# Shaping a nanobody against a PRC-barrel protein

The target, a PRC-barrel domain-containing protein from Ilumatobacter: MSEHLPHSTSYRGHDVVDPTHRLIGTISDVVFDDHGDPQWAVVDLGLLRSSHYLPVASGYMTESGEFVVPFDKKVVKSAPKVERNHVVDATVSRELERHYELT

The starting nanobody: QVQLQESGGGLVQPGGSLRLSCTASESIPRFKGNGWYRQISGKERELVARILILSGSIDYSDSVKGRFTITRDNTKNTVYLQMNSLKRGDTAVYYCNAWIYISGRFREIWGQGTQVTVSS

The two are predicted to dock like this:
């Protein structure tokens, strides 16, 4: 039985920028929902040695390969950190939705 | 559908002031960011001012710093651009923009623009 294999390569390695194109971080992974659609990006904040979740639906990819979101680095830095695994359980999901005001 | 409506444009003398307003057409849109852009005749649309709402971060283009002020009235879902010490080079169509959260998605939307003309 063939399974749809999500492709994180559409996002992985691309810079995340604010609407004035200032760097926030770089996408290192994507967390998918139960339907196989991208839900959360794992964003590495460079020299801070921390990774944080960001909602994939929050922006769009430019032709030059920048992922533009309506948030700045301060907002992403204060989002729940990515722990050893890239698991988003119900508790983390609720925190993320509250943080980004998705509900 | 959410639409943005600009108002407050017009004709003003150099050194004068105008206040632009931009209001969302629906009573409870969830803004994530607001901006003002302008298109000077024969040029591409350029950033004038921007607010990112979650952080409160504000940016201005160098050409308007110290003269223009972007503010937001959360109770009215309205963003303003106070334009002081206007110069002939500020003549442009001014566009309001917003990033909004609707039905689980962030969308960028634009107003239709308002003309500002600085002339004696």
């Amino acid at each position: 039985m063939s399974e749809h294999l999500p492709h994180s390569t559409s996002y992985r390695g691309h810079d995340v920028v604010d609407p004035t194109h200032r760097l926030i971080g770089t996408i290192s992974d994507v967390v998918f929902d139960d339907h196989g659609d991208p839900q959360w990006a794992v964003v590495d904040l460079g020299l801070l040695r921390s990774s944080h979740y960001l909602p994939v639906a929050s922006g769009y990819m430019t032709e030059s390969g920048e992922f533009v979101v309506p948030f700045d680095k301060k907002v992403v830095k204060s989002a729940p950190k990515v722990e050893r695994n890239h698991v988003v359980d119900a508790t983390v999901s609720r925190e993320l939705e509250r943080h980004y005001e998705l509900t | 559908q959410v639409q943005l409506q600009e108002s407050g444009g017009g004709l003003v003398q150099p050194g004068g002031s105008l206040r632009l307003s931009c209001t969302a057409s629906e009573s409870i849109p969830r803004f994530k960011g607001n901006g003002w852009y302008r298109q000077i005749s024969g040029k591409e649309r350029e950033l004038v001012a921007r607010i990112l709402i979650l952080s409160g971060s504000i940016d201005y283009s160098d050409s308007v710093k110290g003269r223009f002020t972007i503010t937001r009235d959360n109770t009215k879902n309205t963003v303003y651009l106070q334009m002081n010490s206007l110069k002939r080079g500020d003549t442009a169509v001014y566009y309001c923009n917003a990033w909004i959260y609707i039905s689980g998605r962030f969308r960028e939307i634009w107003g239709q623009g308002t003309q500002v003309t600085v002339s004696s």

The site centres on the target's P70, F71 and D72 loop, flanked by its D18 to R22 and Y100 to T103 stretches. It mixes hydrophobic and charged side chains, and all three binder CDR loops reach it. Numbering is sequential along each chain. All structures and binding effects here are computed, and none is measured.

## K to Y at position 32

Against the starting design, this mutant has a large predicted binding advantage and becomes the current lead. In CDR1, tyrosine keeps lysine's contact with target P70 and hydrogen bonds to the Y100 and E101 backbone. It gives up a salt bridge to target E101 but reaches F71, suggesting that aromatic packing is worth more here than charge.

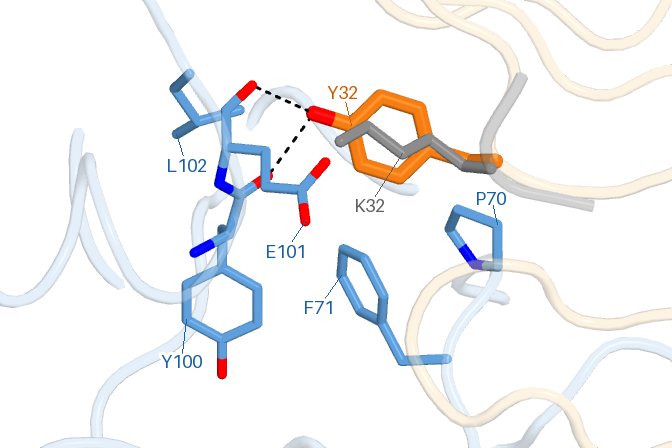
K to Y at position 32 (old side chain gray, new orange), with target P70, F71, Y100 and E101 in blue. Only one of the repeated predictions is pictured each time, with dashes for its possible hydrogen bonds; the text follows the consensus of the predictions, so the two can differ.

## R to D at position 30, Y to F at 32, S to D at 55, E to L at 108

Introduce these changes and predicted binding declines steeply. No reliable pose emerges, so the new contacts are unknown. Binder R30 and S55 hydrogen-bond to target E101 and D72 in the lead, and aspartates there may repel those acids.

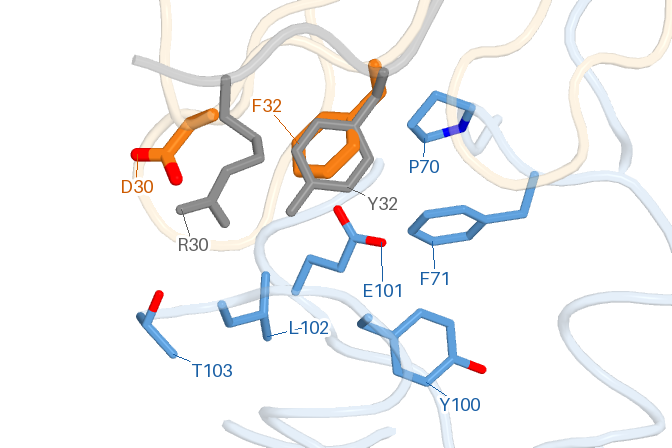
Y to F at position 32 and R to D at 30, overlaid on the lead's pose near target F71 and E101.

## S to N at position 55

This mutant's modelled engagement with the target fades sharply. The CDR2 asparagine still hydrogen-bonds to target D72 and touches V75 instead of K74. Binder W99 and F106 gain contacts, but Y32 loses target F71 and its backbone hydrogen bonds, so the larger side chain may unsettle the neighbouring loop.

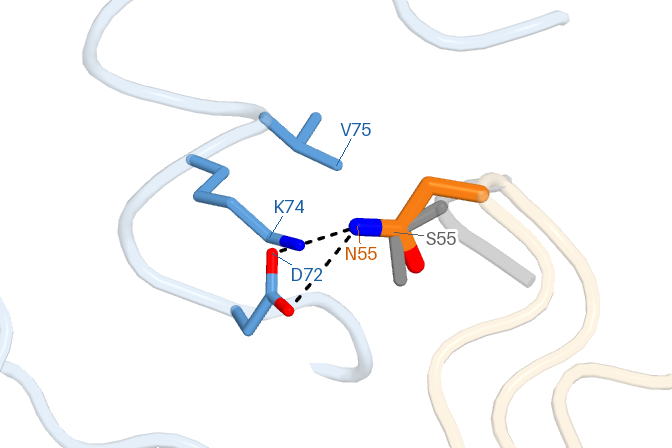
S to N at position 55, with target D72, K74 and V75.

## G to R at position 104

In a word, the prediction for this change is neutral. Neither residue makes lasting contact with the target from this CDR3 position, and the lead keeps glycine.

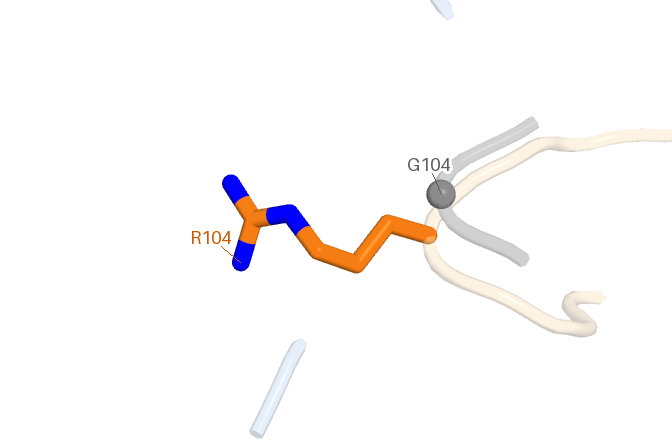
G to R at position 104, with no target residue near enough to draw.

## L to V at position 52, L to M at 54, D to E at 59, F to L at 106

Looking at this set, the computed verdict is strongly unfavorable, with no dependable pose. Binder L52, L54 and F106 all touch target F71 in the lead, so even conservative changes may together spoil the fit around that ring.

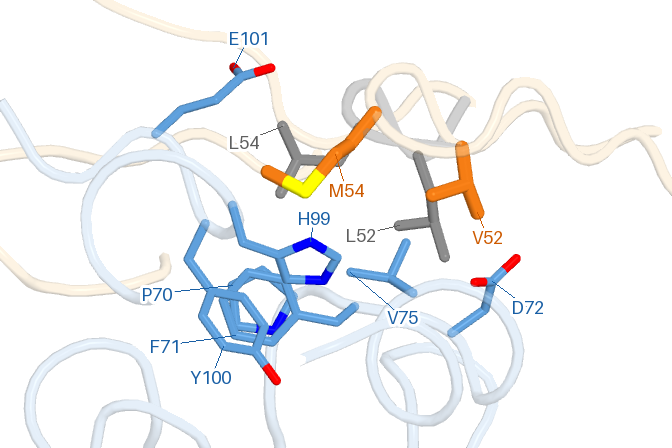
L to M at position 54 and L to V at 52, with target F71, D72 and V75.

## R to K at position 30, S to N at 57, Y to R at 101

Against the current lead, the predicted advantage goes to the mutant, and all three changes carry forward. Binder K30 forms a salt bridge with target E101, where arginine bonds to the backbone. Binder R101 retains contact with target L102, and position 57 still only grazes target D72. The new charge pair may help, but it is not tested alone.

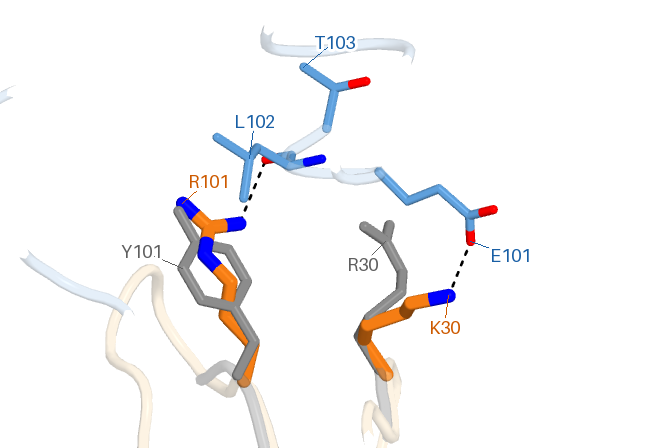
R to K at position 30 and Y to R at 101, with target E101, L102 and T103.

## R to H at position 50, L to H at 54, D to E at 59

Make these CDR2 changes and predicted binding declines. Binder E59 preserves the salt bridge to target R22, but H50 loses the one to target D18. Binder H54 keeps leucine's contacts and adds a hydrogen bond to the target's H99 backbone, perhaps too little to offset placing a polar ring among hydrophobic neighbours.

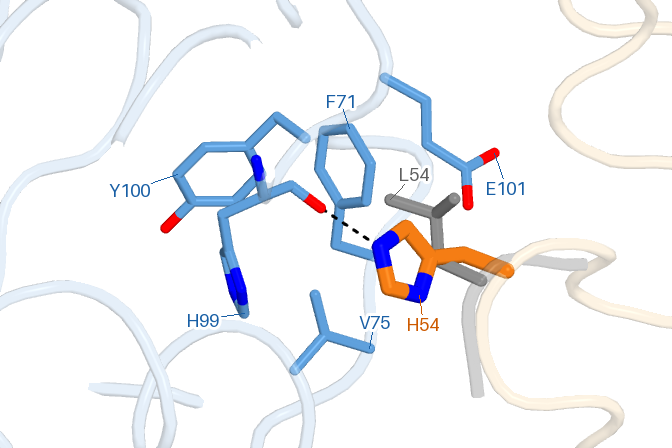
L to H at position 54, with target F71, V75, H99 and Y100.

## L to R at position 54, N to V at 57, W to F at 99, F to Y at 106

This mutant's engagement is expected to weaken greatly, and its pose is uncertain. The lead's L54 nestles against target F71, V75 and Y100, probably a costly place for arginine's charge. The CDR3 changes may also disturb packing against target P19 and S58.

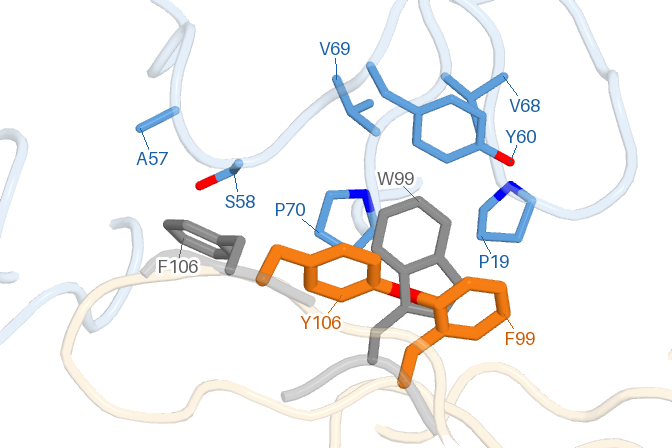
F to Y at position 106 and W to F at 99, with target P19, S58, Y60 and P70.

## R to L at position 101

Summed up in a word, the computed effect is neutral, and the lead keeps arginine. Both side chains rest against target L102, suggesting that this CDR3 position supplies packing more than charge.

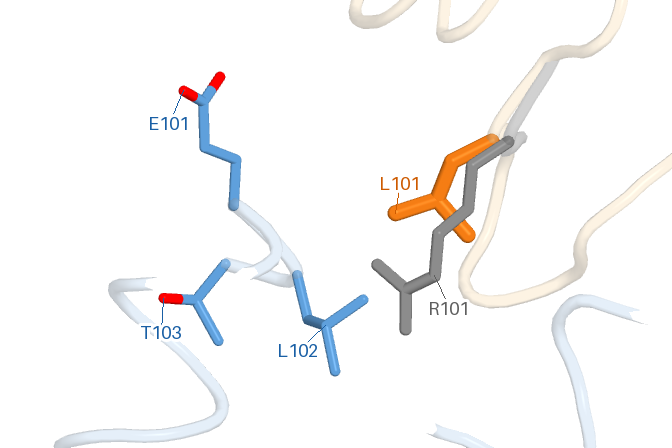
R to L at position 101, with target E101, L102 and T103.

## L to W at position 52

For this change, the predicted binding verdict is unfavorable. Leucine touches target P19 and D72, and tryptophan adds D18, P70 and F71. Those extra contacts do not explain the decline, though the bulky ring may crowd the interface.

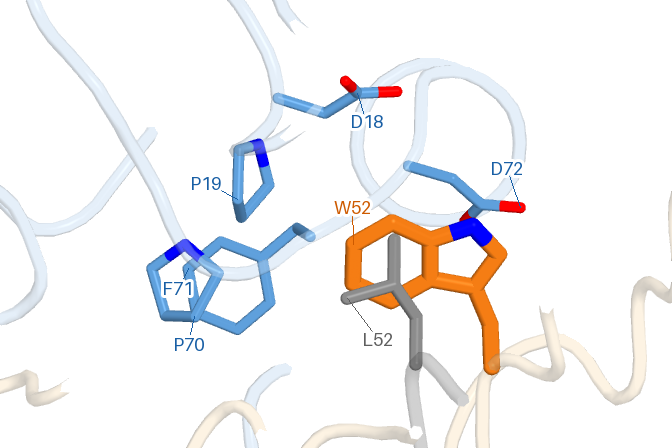
L to W at position 52, with target D18, P19, P70, F71 and D72.

## K to S at position 30, L to V at 54, R to Y at 101, F to Y at 106

Compared with this mutant, the current lead holds a large predicted advantage. No trustworthy pose shows why. Serine cannot keep binder K30's salt bridge to target E101, and the shorter valine may underfill the space beside target F71 and V75.

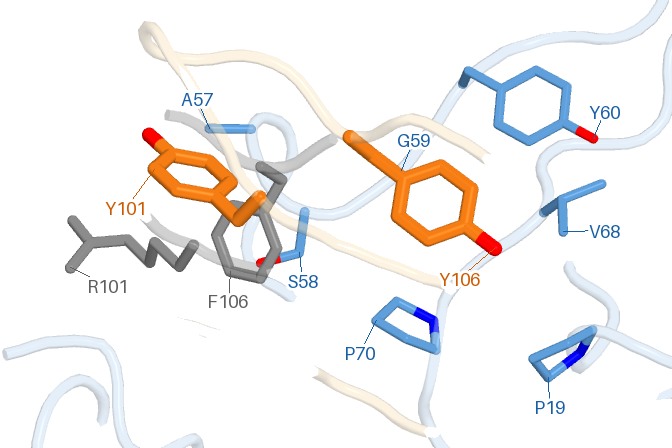
F to Y at position 106 and R to Y at 101, with target A57, S58, Y60 and P70.

## Y to K at position 32, R to N at 50, L to T at 52, R to L at 101

Introduce this set and you get a large drop in modelled binding. Binder K32 trades packing on target P70 and F71 for a salt bridge to E101, consistent with the earlier preference for tyrosine. Binder N50 also loses the salt bridge to target D18, and T52 touches target F71 instead of P19. Binder L101 keeps its contact with target L102.

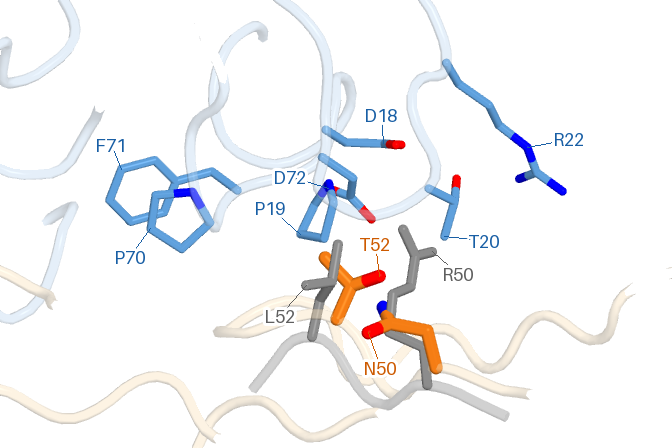
L to T at position 52 and R to N at 50, with target D18, P19, T20 and F71.

## F to I at position 31, G to V at 33, I to Y at 102, R to Q at 107

This mutant's engagement is predicted to strengthen, and all four changes pass into the current lead. Of the four, only V33 steadily touches the target, adding a contact with P70 that glycine lacks. Binder R50 gains target P19 while losing its bridge to D18, and binder D59 gains a hydrogen bond to target T20. Filling space beside P70 plausibly helps, but no mutant isolates it.

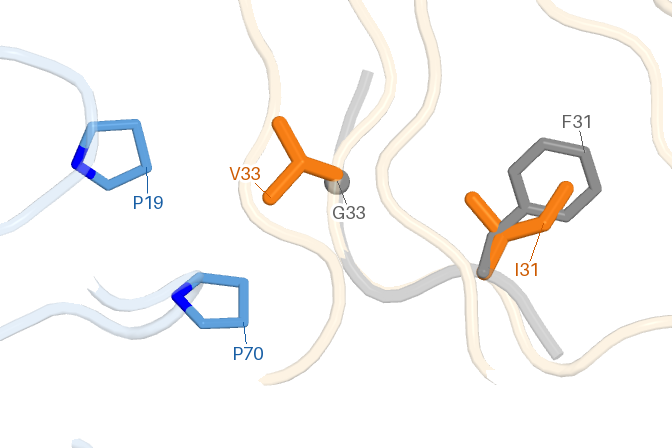
G to V at position 33 and F to I at 31, with target P19 and P70.

## Y to K at position 32, L to Q at 52, S to D at 55

Put briefly, predicted binding is much worse, and the complex has no well-defined arrangement. The changes remove the ring that meets target F71, make the side chain beside target P19 polar, and replace target D72's hydrogen-bond partner with an acid. Each could contribute.

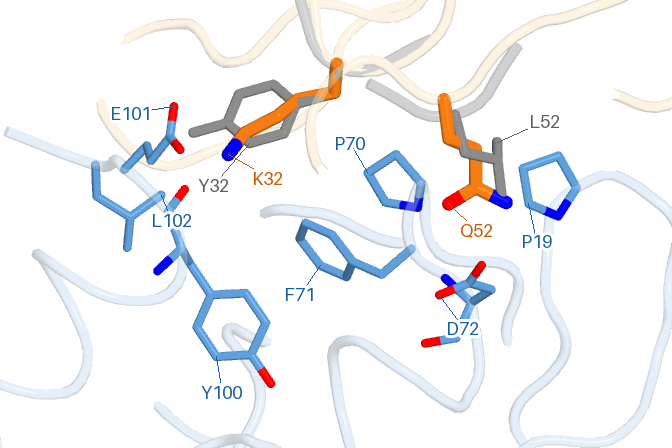
Y to K at position 32 and L to Q at 52, overlaid on the lead's pose near target P19, P70 and F71.

## Y to W at position 32, R to K at 50, L to N at 54, F to Y at 106

Here the computed verdict is heavily unfavorable, and the new contacts cannot be placed reliably. Asparagine seems a poor substitute for binder L54 against target F71 and V75, while tryptophan may be too large for the space Y32 occupies.

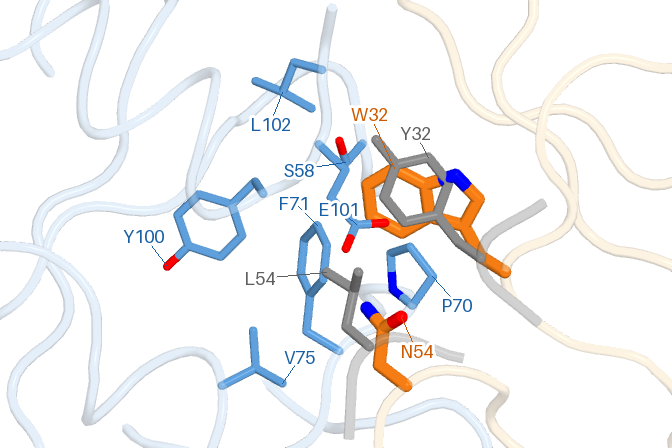
Y to W at position 32 and L to N at 54, with target P70, F71, V75 and Y100.

## Y to N at position 32, L to W at 52, W to Y at 99, F to M at 106

Between this mutant and the current lead, the prediction favors the lead by far. The binder shifts, and its N32 loses target F71 and both backbone hydrogen bonds. Binder Y99 leaves the target's Y60, V68, V69 and P70 patch, which M106 takes over, while W52 spreads onto target D18, T20 and F71. Covering the same surface differently appears insufficient.

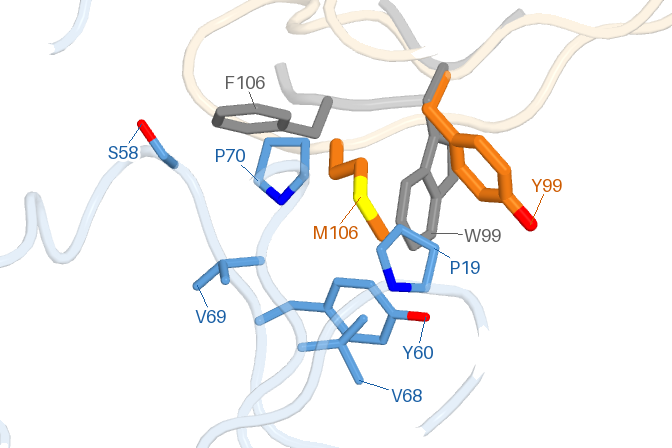
F to M at position 106 and W to Y at 99, with the old binder overlaid on the new pose near target P19, Y60 and V68.

## V to M at position 33, L to I at 54, S to N at 55, W to F at 99

Make these changes and expected binding falls sharply. Binder I54 keeps leucine's contacts, but M33 moves from target P70 to P19, F99 exchanges target V69 for P19, and N55 loses the hydrogen bond to target D72. Binder Y32 also parts from target F71, echoing the single asparagine change at 55.

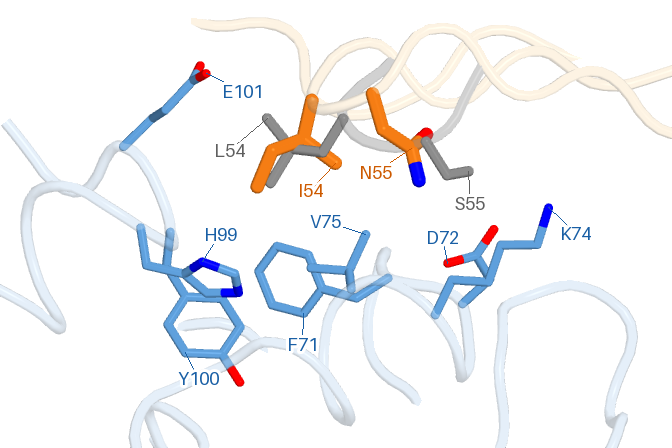
L to I at position 54 and S to N at 55, with target F71, D72, V75 and Y100.

## Y to N at position 32, V to S at 33, L to R at 52, L to M at 54

This mutant's modelled engagement fades drastically, leaving no convincing pose. Three binder side chains that cover target P19, P70 and F71 become more polar or charged, which probably weakens the hydrophobic centre of the interface.

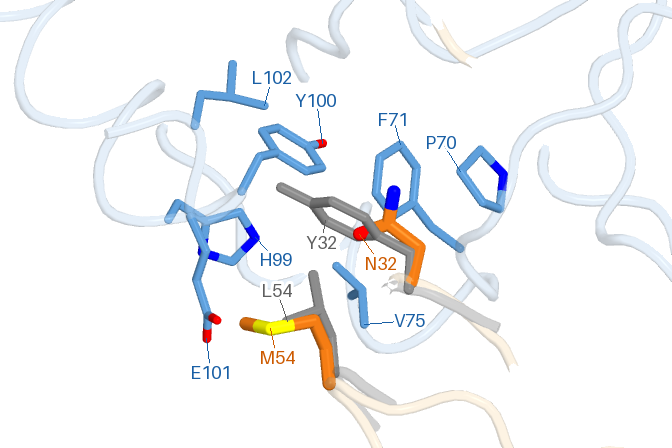
L to M at position 54 and Y to N at 32, overlaid on the lead's pose near target P70, F71 and Y100.

## The final design

The best design overall: QVQLQESGGGLVQPGGSLRLSCTASESIPKIYVNGWYRQISGKERELVARILILSGNIDYSDSVKGRFTITRDNTKNTVYLQMNSLKRGDTAVYYCNAWIRYSGRFQEIWGQGTQVTVSS

It differs from the start by carrying K30, I31, Y32, V33, N57, R101, Y102 and Q107. Its predicted binding is far better, and its interface is modelled with confidence.

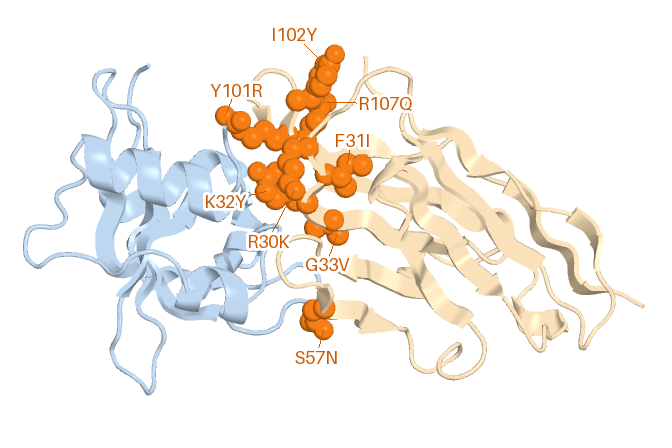
The final complex, with the target pale blue, the binder pale orange and the changed side chains as orange spheres.

## What this target wants from a binder

The predictions favor a close hydrophobic fit around target P70 and F71. The clearest evidence is for tyrosine at binder position 32, which touches both and hydrogen-bonds to the target's Y100 and E101 backbone. Binder V33, L52 and L54 supply aliphatic packing around it, while W99 and F106 cover the adjoining surface near target S58, Y60 and V68. A small serine at binder position 55 suits target D72.

At the edges, the favored design pairs binder K30 with target E101 and binder D59 with target R22, while binder R50 hydrogen-bonds to target P19 and T20. Support for these, and for binder positions 33, 54, 99 and 106, comes only from combined changes. Binder position 101 accepts arginine or leucine, and 104 accepts glycine or arginine.

The predictions argue against lysine at binder position 32, tryptophan at 52 and asparagine at 55. More tentatively, they discourage polar residues at 54, acids facing target D72 or E101, and replacing several central packing residues at once.